Biochemist: The target is Carrier domain-containing protein, possibly just one domain of it: MTTHELTTDALTAEVIALVQRTAPDLEGDIDADSSFEELGMDSLTRVDLLAAVEKNYSLSVPDETVAELLRVRDVVAFLATAKAEV

The starting minibinder is: PSEEDEELYEIRRKVLREIARLEGEPELRRRLKKIIEVIFDMYMEKIEELEEEGADEEDIREVREKLKERFNELLEKLRERVRRKRRRRRR

Structure prediction before any mutation:
């Protein structure tokens, strides 16, 4: 079963969509390597993104994990881990 | 820390004080504090790396100015959020 690889690509696309909805003012293409700070996402918007992730995936992001979610791929990796545990 | 670095620590203190004013949102306060502390540390580390690499002083100054700009923008947004939350909470 290759669900993890397909899920990662799908999660990446879904996270990018969440970023674009939460921060529609960001310019440029967003990909897995995109850093939220380098994209110019402010810290309030970043918390709003975390809330959108929690709502969309029905999960909770631990406070210590919040500090580690610096790029799109960090969010995807957290989601992949959280879904695998379920 | 340099005189320019002290200015950066001063704006961080202002941001932290403004975060503390987010009443009724303890989760937001905790998370925002962690995020801004990581961002600040990332910029300070980037400044230190540039200094160690012997980068042009203008490049280093740009990083300091970017951090100041980001945190000043956040201060304004925090003040606006407090006003919006007070309106919603009053209802």
């Amino acid at each position: 079963m290759t669900t993890h690889e397909l899920t990662t690509d799908a999660l990446t696309a879904e996270v990018i969509a969440l970023v674009q909805r939460t921060a529609p003012d960001l310019e440029g293409d967003i990909d897995a390597d995109s850093s939220f700070e380098e994209l110019g996402m402010d810290s309030l918007t970043r918390v709003d993104l975390l809330a959108a992730v929690e709502k969309n995936y029905s999960l909770s992001v631990p406070d210590e994990t919040v500090a580690e979610l610096l790029r799109v791929r960090d969010v995807v990796a957290f989601l992949a881990t959280a879904k695998a545990e379920v | 820390p340099s005189e320019e670095d002290e200015e950066l620590y001063e704006i961080r203190r202002k941001v932290l004080r403004e975060i503390a004013r987010l009443e009724g949102e303890p989760e937001l306060r905790r998370r925002l504090k962690k995020i801004i502390e990581v961002i600040f540390d990332m910029y300070m580390e980037k400044i230190e790396e540039l200094e160690e690499e012997g980068a042009d002083e203008e490049d280093i100054r740009e990083v300091r100015e970017k951090l100041k700009e980001r945190f000043n923008e956040l201060l304004e947004k925090l003040r606006e959020r407090v006003r919006r939350k007070r309106r919603r909470r009053r209802r």

All structures and effects here are computed predictions, and none has been confirmed by experiment.

The first round is R31H/K34H. True or false: this variant would outperform the starting design in binding the target.

Structural biologist: On binder helix 2, R31 forms salt bridges with target E54 and D63, hydrogen-bonds to the V61 backbone and touches V66. Binder K34 rests against target D63. False, it is predicted to underperform badly, with no reliable placement on the target. Histidine is shorter and mostly uncharged, so it probably cannot sustain that network.

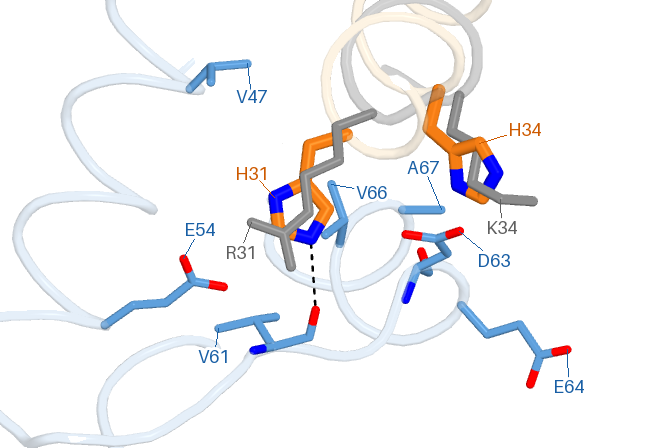
R31H/K34H, with old side chains in gray, new ones in orange and target residues, including E54, V61, D63 and V66, in blue. Dashes in these pictures mark polar contacts in a single prediction; the discussion ignores those that don't recur across predictions.

Biochemist: Does E27A/L28I help or hurt?

Structural biologist: On helix 2, binder E27 sits near the like-charged target E54, and binder L28 lies against target L44 and V47. It hurts predicted binding. A27 has no lasting contact, and I28 keeps only V47. Losing the hydrophobic contact with L44 may outweigh any relief from charge repulsion.

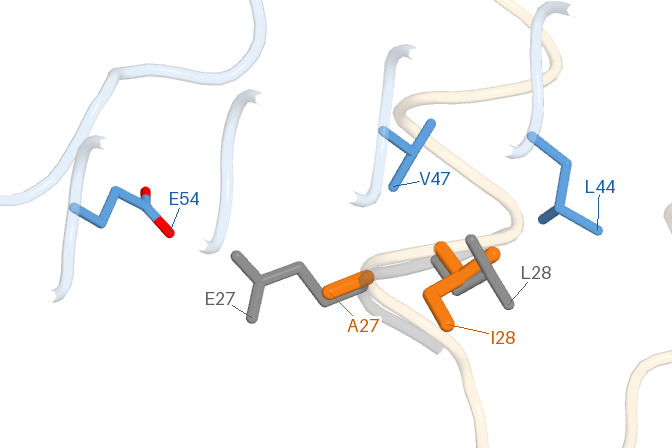
E27A/L28I beside target L44, V47 and E54.

Biochemist: Does Y43R/R70W improve affinity?

Structural biologist: Binder Y43, on helix 2, leans against target E37 and hydrogen-bonds to it. Binder R70, on helix 3, forms a salt bridge with that glutamate and touches target G40. No, predicted affinity drops sharply. The complex is too uncertain to show new contacts, though tryptophan cannot replace the charge of R70.

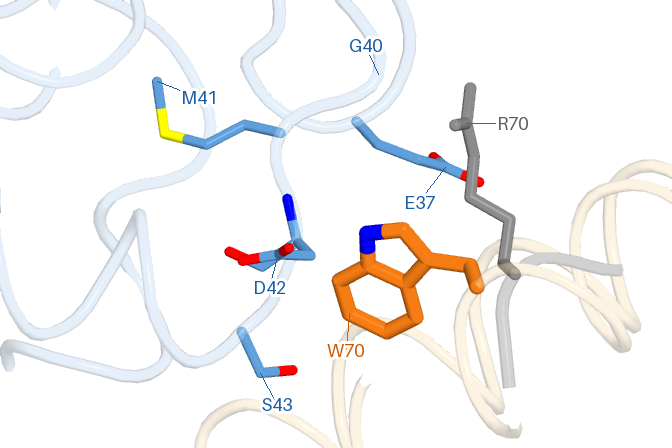
R70W with target E37, G40 and M41.

Biochemist: What is the expected effect of R31M/I39K on binding?

Structural biologist: Binder R31 pairs with target E54 and D63, while I39, further along binder helix 2, only grazes target E37, S43 and R46. The pair is expected to diminish binding greatly, and no dependable complex emerges. Methionine cannot form salt bridges, which is a plausible cause, but the new lysine may contribute.

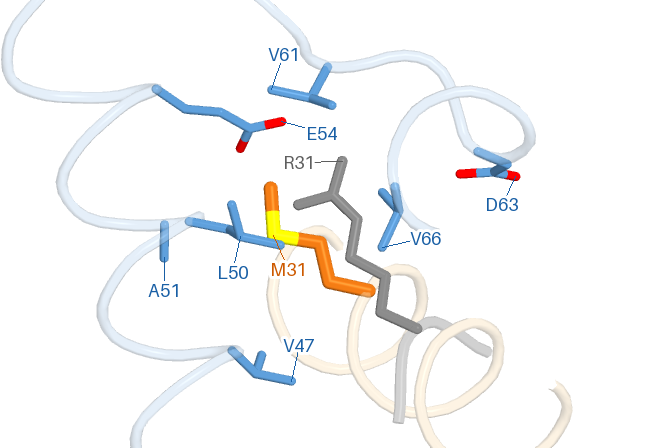
R31M among target E54, V61, D63 and V66.

Biochemist: Does L32F/L78E weaken or strengthen the association?

Structural biologist: Binder L32, on helix 2, nestles against target S43, L44 and V47, and binder L78 meets that same L44 from helix 3. It weakens the modelled association severely, leaving the binding geometry unresolved. I suspect that a bulky ring and a carboxylate together fit this hydrophobic patch poorly.

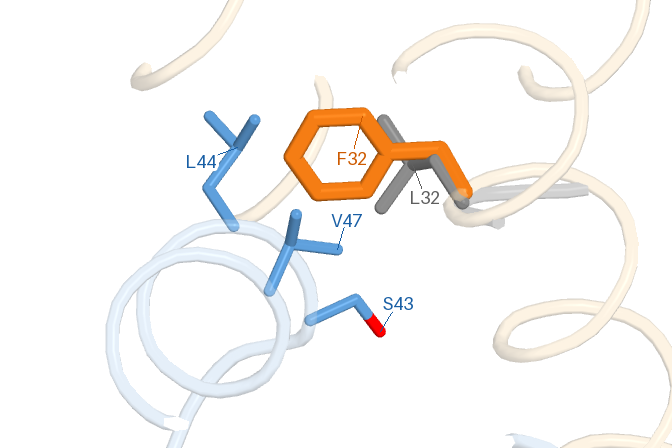
L32F laid onto the earlier design's pose, with target S43, L44 and V47.

Biochemist: Before I put V38L/L74Y on the order sheet, does it hurt binding?

Structural biologist: Binder V38, on helix 2, touches target A67, and binder L74, on helix 3, sits against target S43 and L44. Yes, predicted binding suffers heavily. There is no trustworthy arrangement to inspect. Both side chains grow, so crowding is possible at either site.

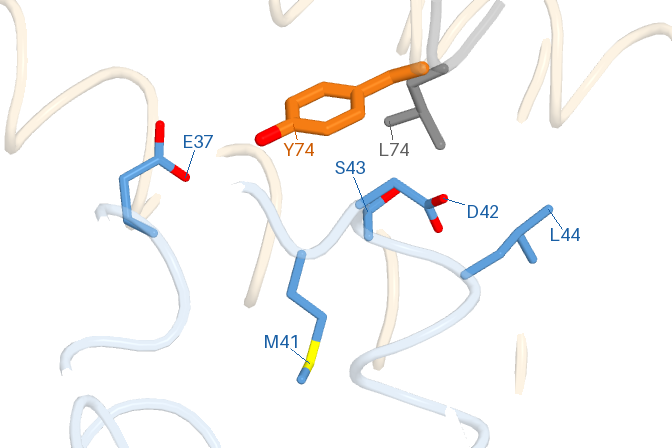
L74Y near target D42, S43 and L44.

Biochemist: True or false: I11L/I39T would outperform the current lead, still the starting design.

Structural biologist: Binder I11, on helix 1, has no consistent target contact, and binder I39 skims target E37, S43 and R46. True, it is predicted to outperform it, and it becomes the current lead. L11 stays off the target, while T39 brushes E37 and R46. A small polar residue may suit those charged neighbours, but the contacts don't really explain the gain.

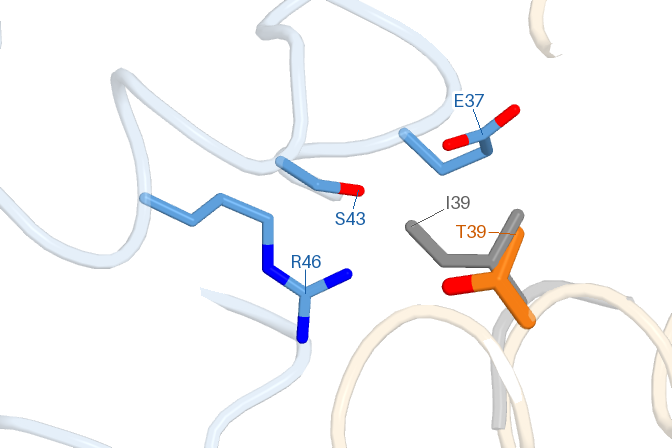
I39T with target E37, S43 and R46.

Biochemist: On that background, does V38G/R83E help or hurt?

Structural biologist: Binder V38 touches target A67, and binder R83, on helix 3, has no regular partner on the target. Neither: predicted binding is about the same, so the pair is not kept. G38 and E83 make no stable contact. Binder M42 shifts from target L70 to E37, and binder T39 gains a hydrogen bond to target R46, perhaps offsetting the lost A67 contact.

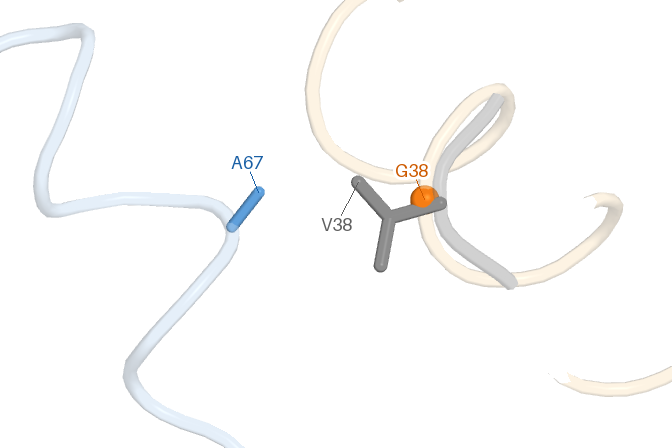
V38G opposite target A67.

Biochemist: Tell me whether I35N/R70K improves affinity.

Structural biologist: Binder I35, on helix 2, fits against target S43, R46 and V66. Binder R70 engages target E37, G40 and the M41 backbone. No, computed affinity falls steeply. N35 only hydrogen-bonds to S43, and K70 keeps just the E37 salt bridge. Binder R31 also loses target V66. The polar contacts, including one gained between binder R81 and target D48, apparently cannot replace the lost packing and backbone bond.

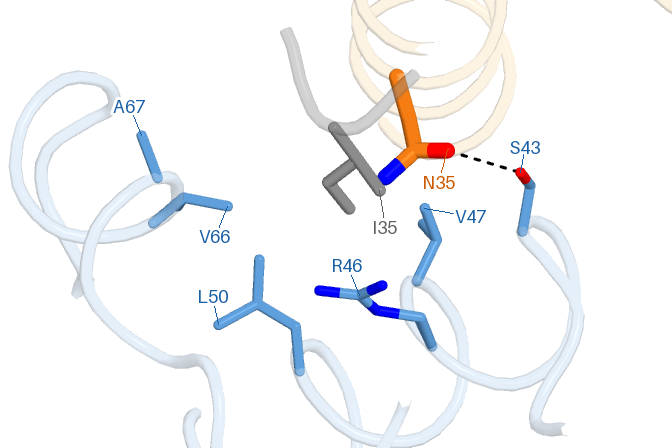
I35N among target S43, R46 and V66.

Biochemist: For my report, what should L28Y/R31H do to binding?

Structural biologist: Binder L28 covers target L44 and V47, and binder R31 links target E54, D63, V61 and V66. It is expected to diminish binding greatly. Y28 retains only V47. H31 contacts target V47, L50 and V66 and hydrogen-bonds to E54, but the salt bridges and backbone bond are gone. Those losses probably matter, though the tyrosine may share the blame.

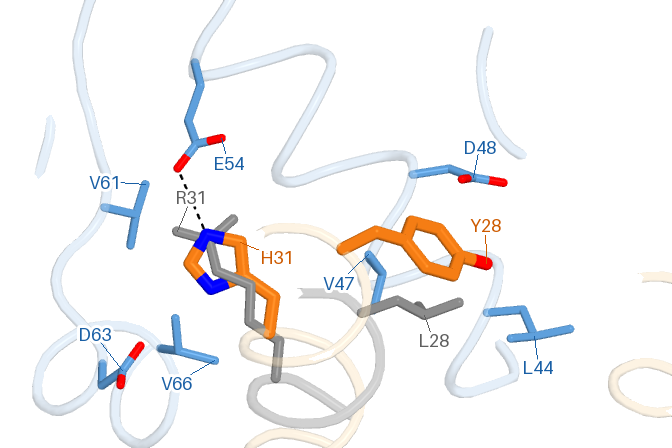
L28Y/R31H with target L44, V47, E54, V61 and D63.

Biochemist: Does L28N/Y43Q weaken or strengthen the association?

Structural biologist: Binder L28 meets target L44 and V47, while binder Y43 offers its ring and hydroxyl to target E37. It weakens the predicted association drastically, and the binder finds no convincing position. Asparagine is probably a poor partner for hydrophobic residues, and glutamine lacks tyrosine's broad surface.

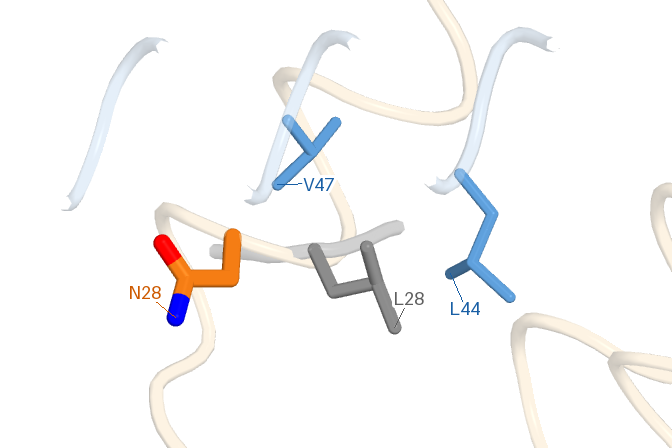
L28N beside target L44 and V47.

Biochemist: Before I order Y43R/R70K, does it hurt binding?

Structural biologist: Binder Y43 and R70 converge on target E37, with R70 also reaching target G40 and the M41 backbone. Yes, modelled binding suffers badly. R43 forms a salt bridge with E37, but K70 merely grazes G40, and binder I35 and L74 both lose target S43. This suggests that the site needs particular shapes and hydrogen bonds as well as positive charge.

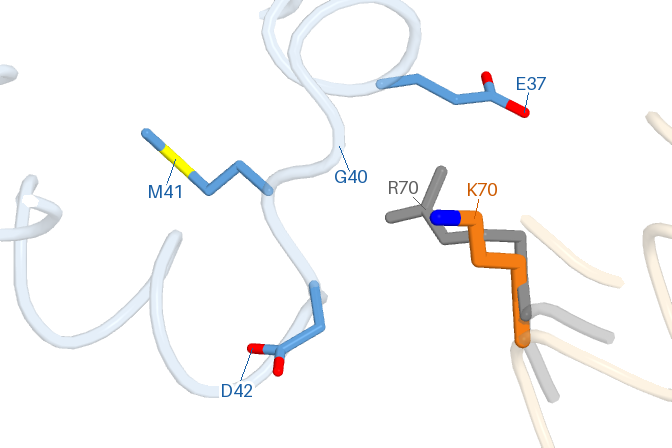
R70K near target E37, G40, M41 and D42.

Biochemist: True or false: T39P/K77Y would outperform the current lead.

Structural biologist: Binder T39 lightly contacts target E37 and R46, and binder K77, on helix 3, lies against target D42 in a salt bridge. False, it is predicted to fall far behind, without a credible bound structure. Proline may distort helix 2 and tyrosine removes a complementary charge, so either could be responsible.

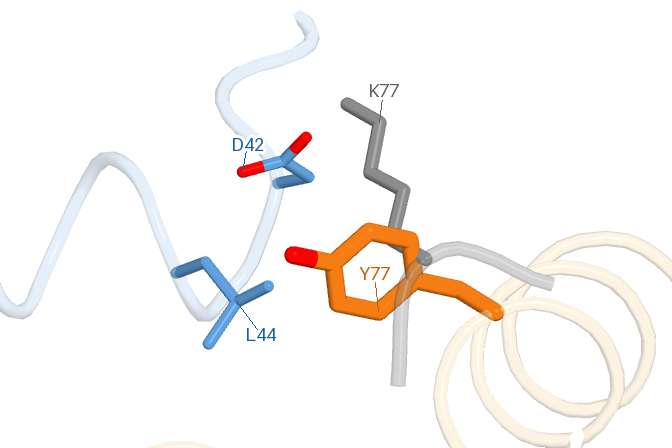
K77Y with target D42 and L44.

Biochemist: Does L28F/L32F help or hurt?

Structural biologist: Both binder leucines contact target L44 and V47, with L32 also meeting target S43. It hurts predicted binding a great deal. Yet the phenylalanines keep those partners. Binder R31 and I35 even gain target L50 and V47 respectively, while binder L74 loses target S43. The contacts hardly explain so large a drop, though the rings may disturb how the helices sit.

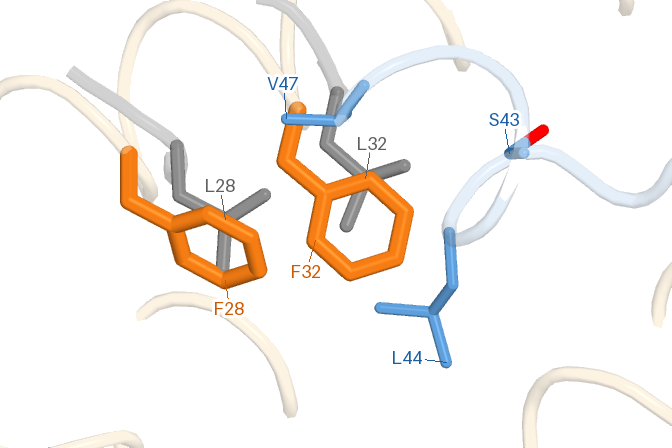
L28F/L32F against target S43, L44 and V47.

Biochemist: Would E23Y/K34I improve affinity?

Structural biologist: Binder E23, in a loop, has no persistent target contact, and binder K34 now only skims target D63 and A67. Yes, predicted affinity improves, and this becomes the current lead. Y23 remains uninvolved, while I34 settles against target D63, V66 and A67. Binder R30 adds packing against D63 and binder T39 hydrogen-bonds to target R46, although binder R31 loses its D63 salt bridge. Hydrophobic contact from I34 is the likeliest reason, but neither mutation appears alone.

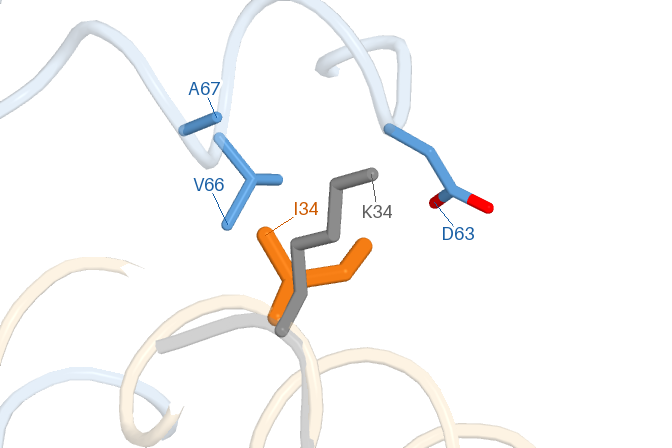
K34I beside target D63, V66 and A67.

Biochemist: In short, what is the expected effect of E27K/D59A?

Structural biologist: Binder E27 still faces the negative charge of target E54, and binder D59, on helix 3, has no steady partner on the target. It is expected to have essentially no effect, so the current lead stays. K27 forms a salt bridge with E54, and A59 stays out of contact. The new ion pair may gain little over contact with water.

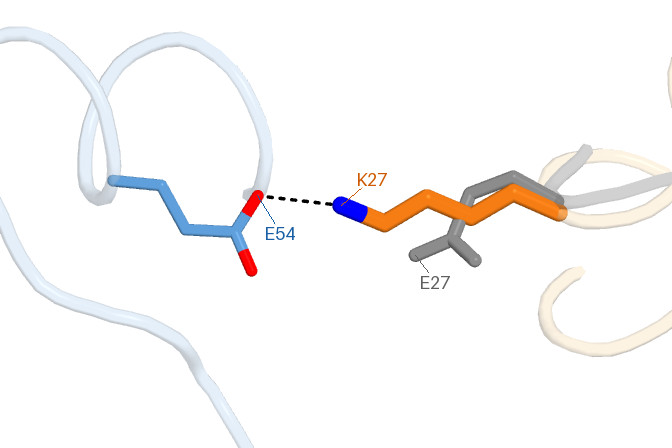
E27K opposite target E54.

Biochemist: Does E27K/L28E weaken or strengthen the association?

Structural biologist: Binder E27 lies near target E54, and binder L28 against target L44 and V47. It weakens the predicted association. K27 again pairs with E54, but E28 scarcely reaches V47. Binder Y23, L78 and R81 pick up contact with L44 as binder K77 loses it. Since E27K is neutral alongside D59A, the likely culprit is a charge replacing leucine at a hydrophobic patch.

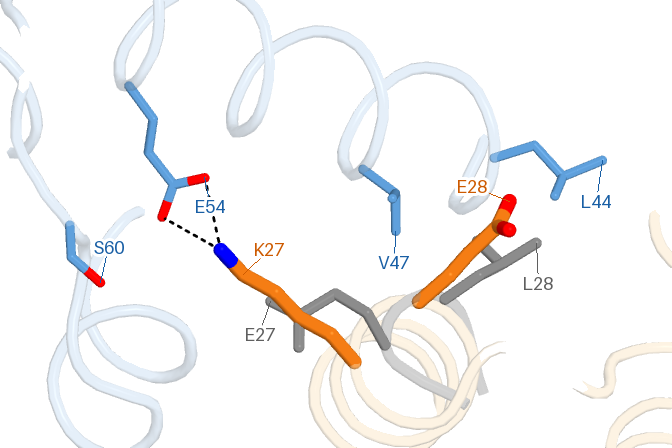
E27K/L28E with target L44, V47, E54 and S60.

Biochemist: Which design comes out best overall?

Structural biologist: The one carrying I11L/E23Y/K34I/I39T. It has a confidently modelled interface and is predicted to bind far better than the start. Its sequence is: PSEEDEELYELRRKVLREIARLYGEPELRRRLKIIIEVTFDMYMEKIEELEEEGADEEDIREVREKLKERFNELLEKLRERVRRKRRRRRR

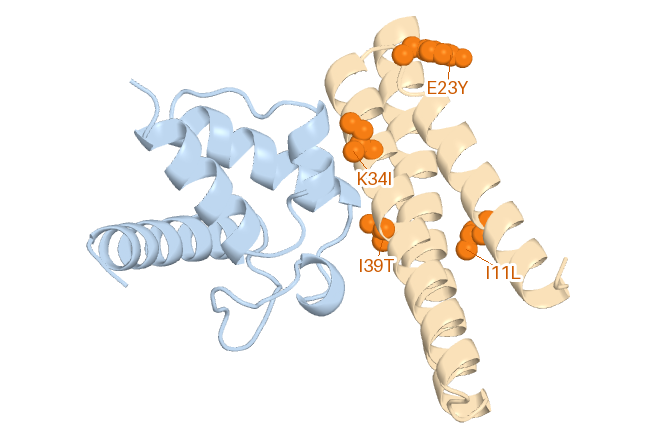
The whole final complex, with the target pale blue, the binder pale orange and the side chains of I11L/E23Y/K34I/I39T as orange spheres.

Biochemist: So what does this target want from a binder?

Structural biologist: The predictions favor aliphatic side chains at the centre: binder leucines 28, 32 and 74 over target S43, L44 and V47, and binder I35 against target S43, R46 and V66. They also favor extending that surface with isoleucine at binder position 34, towards target V66 and A67, and placing a small polar threonine at 39, near target R46.

Around that centre, they favor polar groups with enough reach: binder R31 for target E54 and the V61 backbone, binder Y43 and R70 for target E37 and the nearby backbone, and binder R30 and K77 for target D63 and D42 respectively. Binder positions 27 and 38 appear more forgiving.

They disfavor aromatic or polar replacements for the central leucines, asparagine at 35, and giving up arginine at 31 or 70, even for lysine at 70. Because the mutations come in pairs, each preference at a single position remains an inference.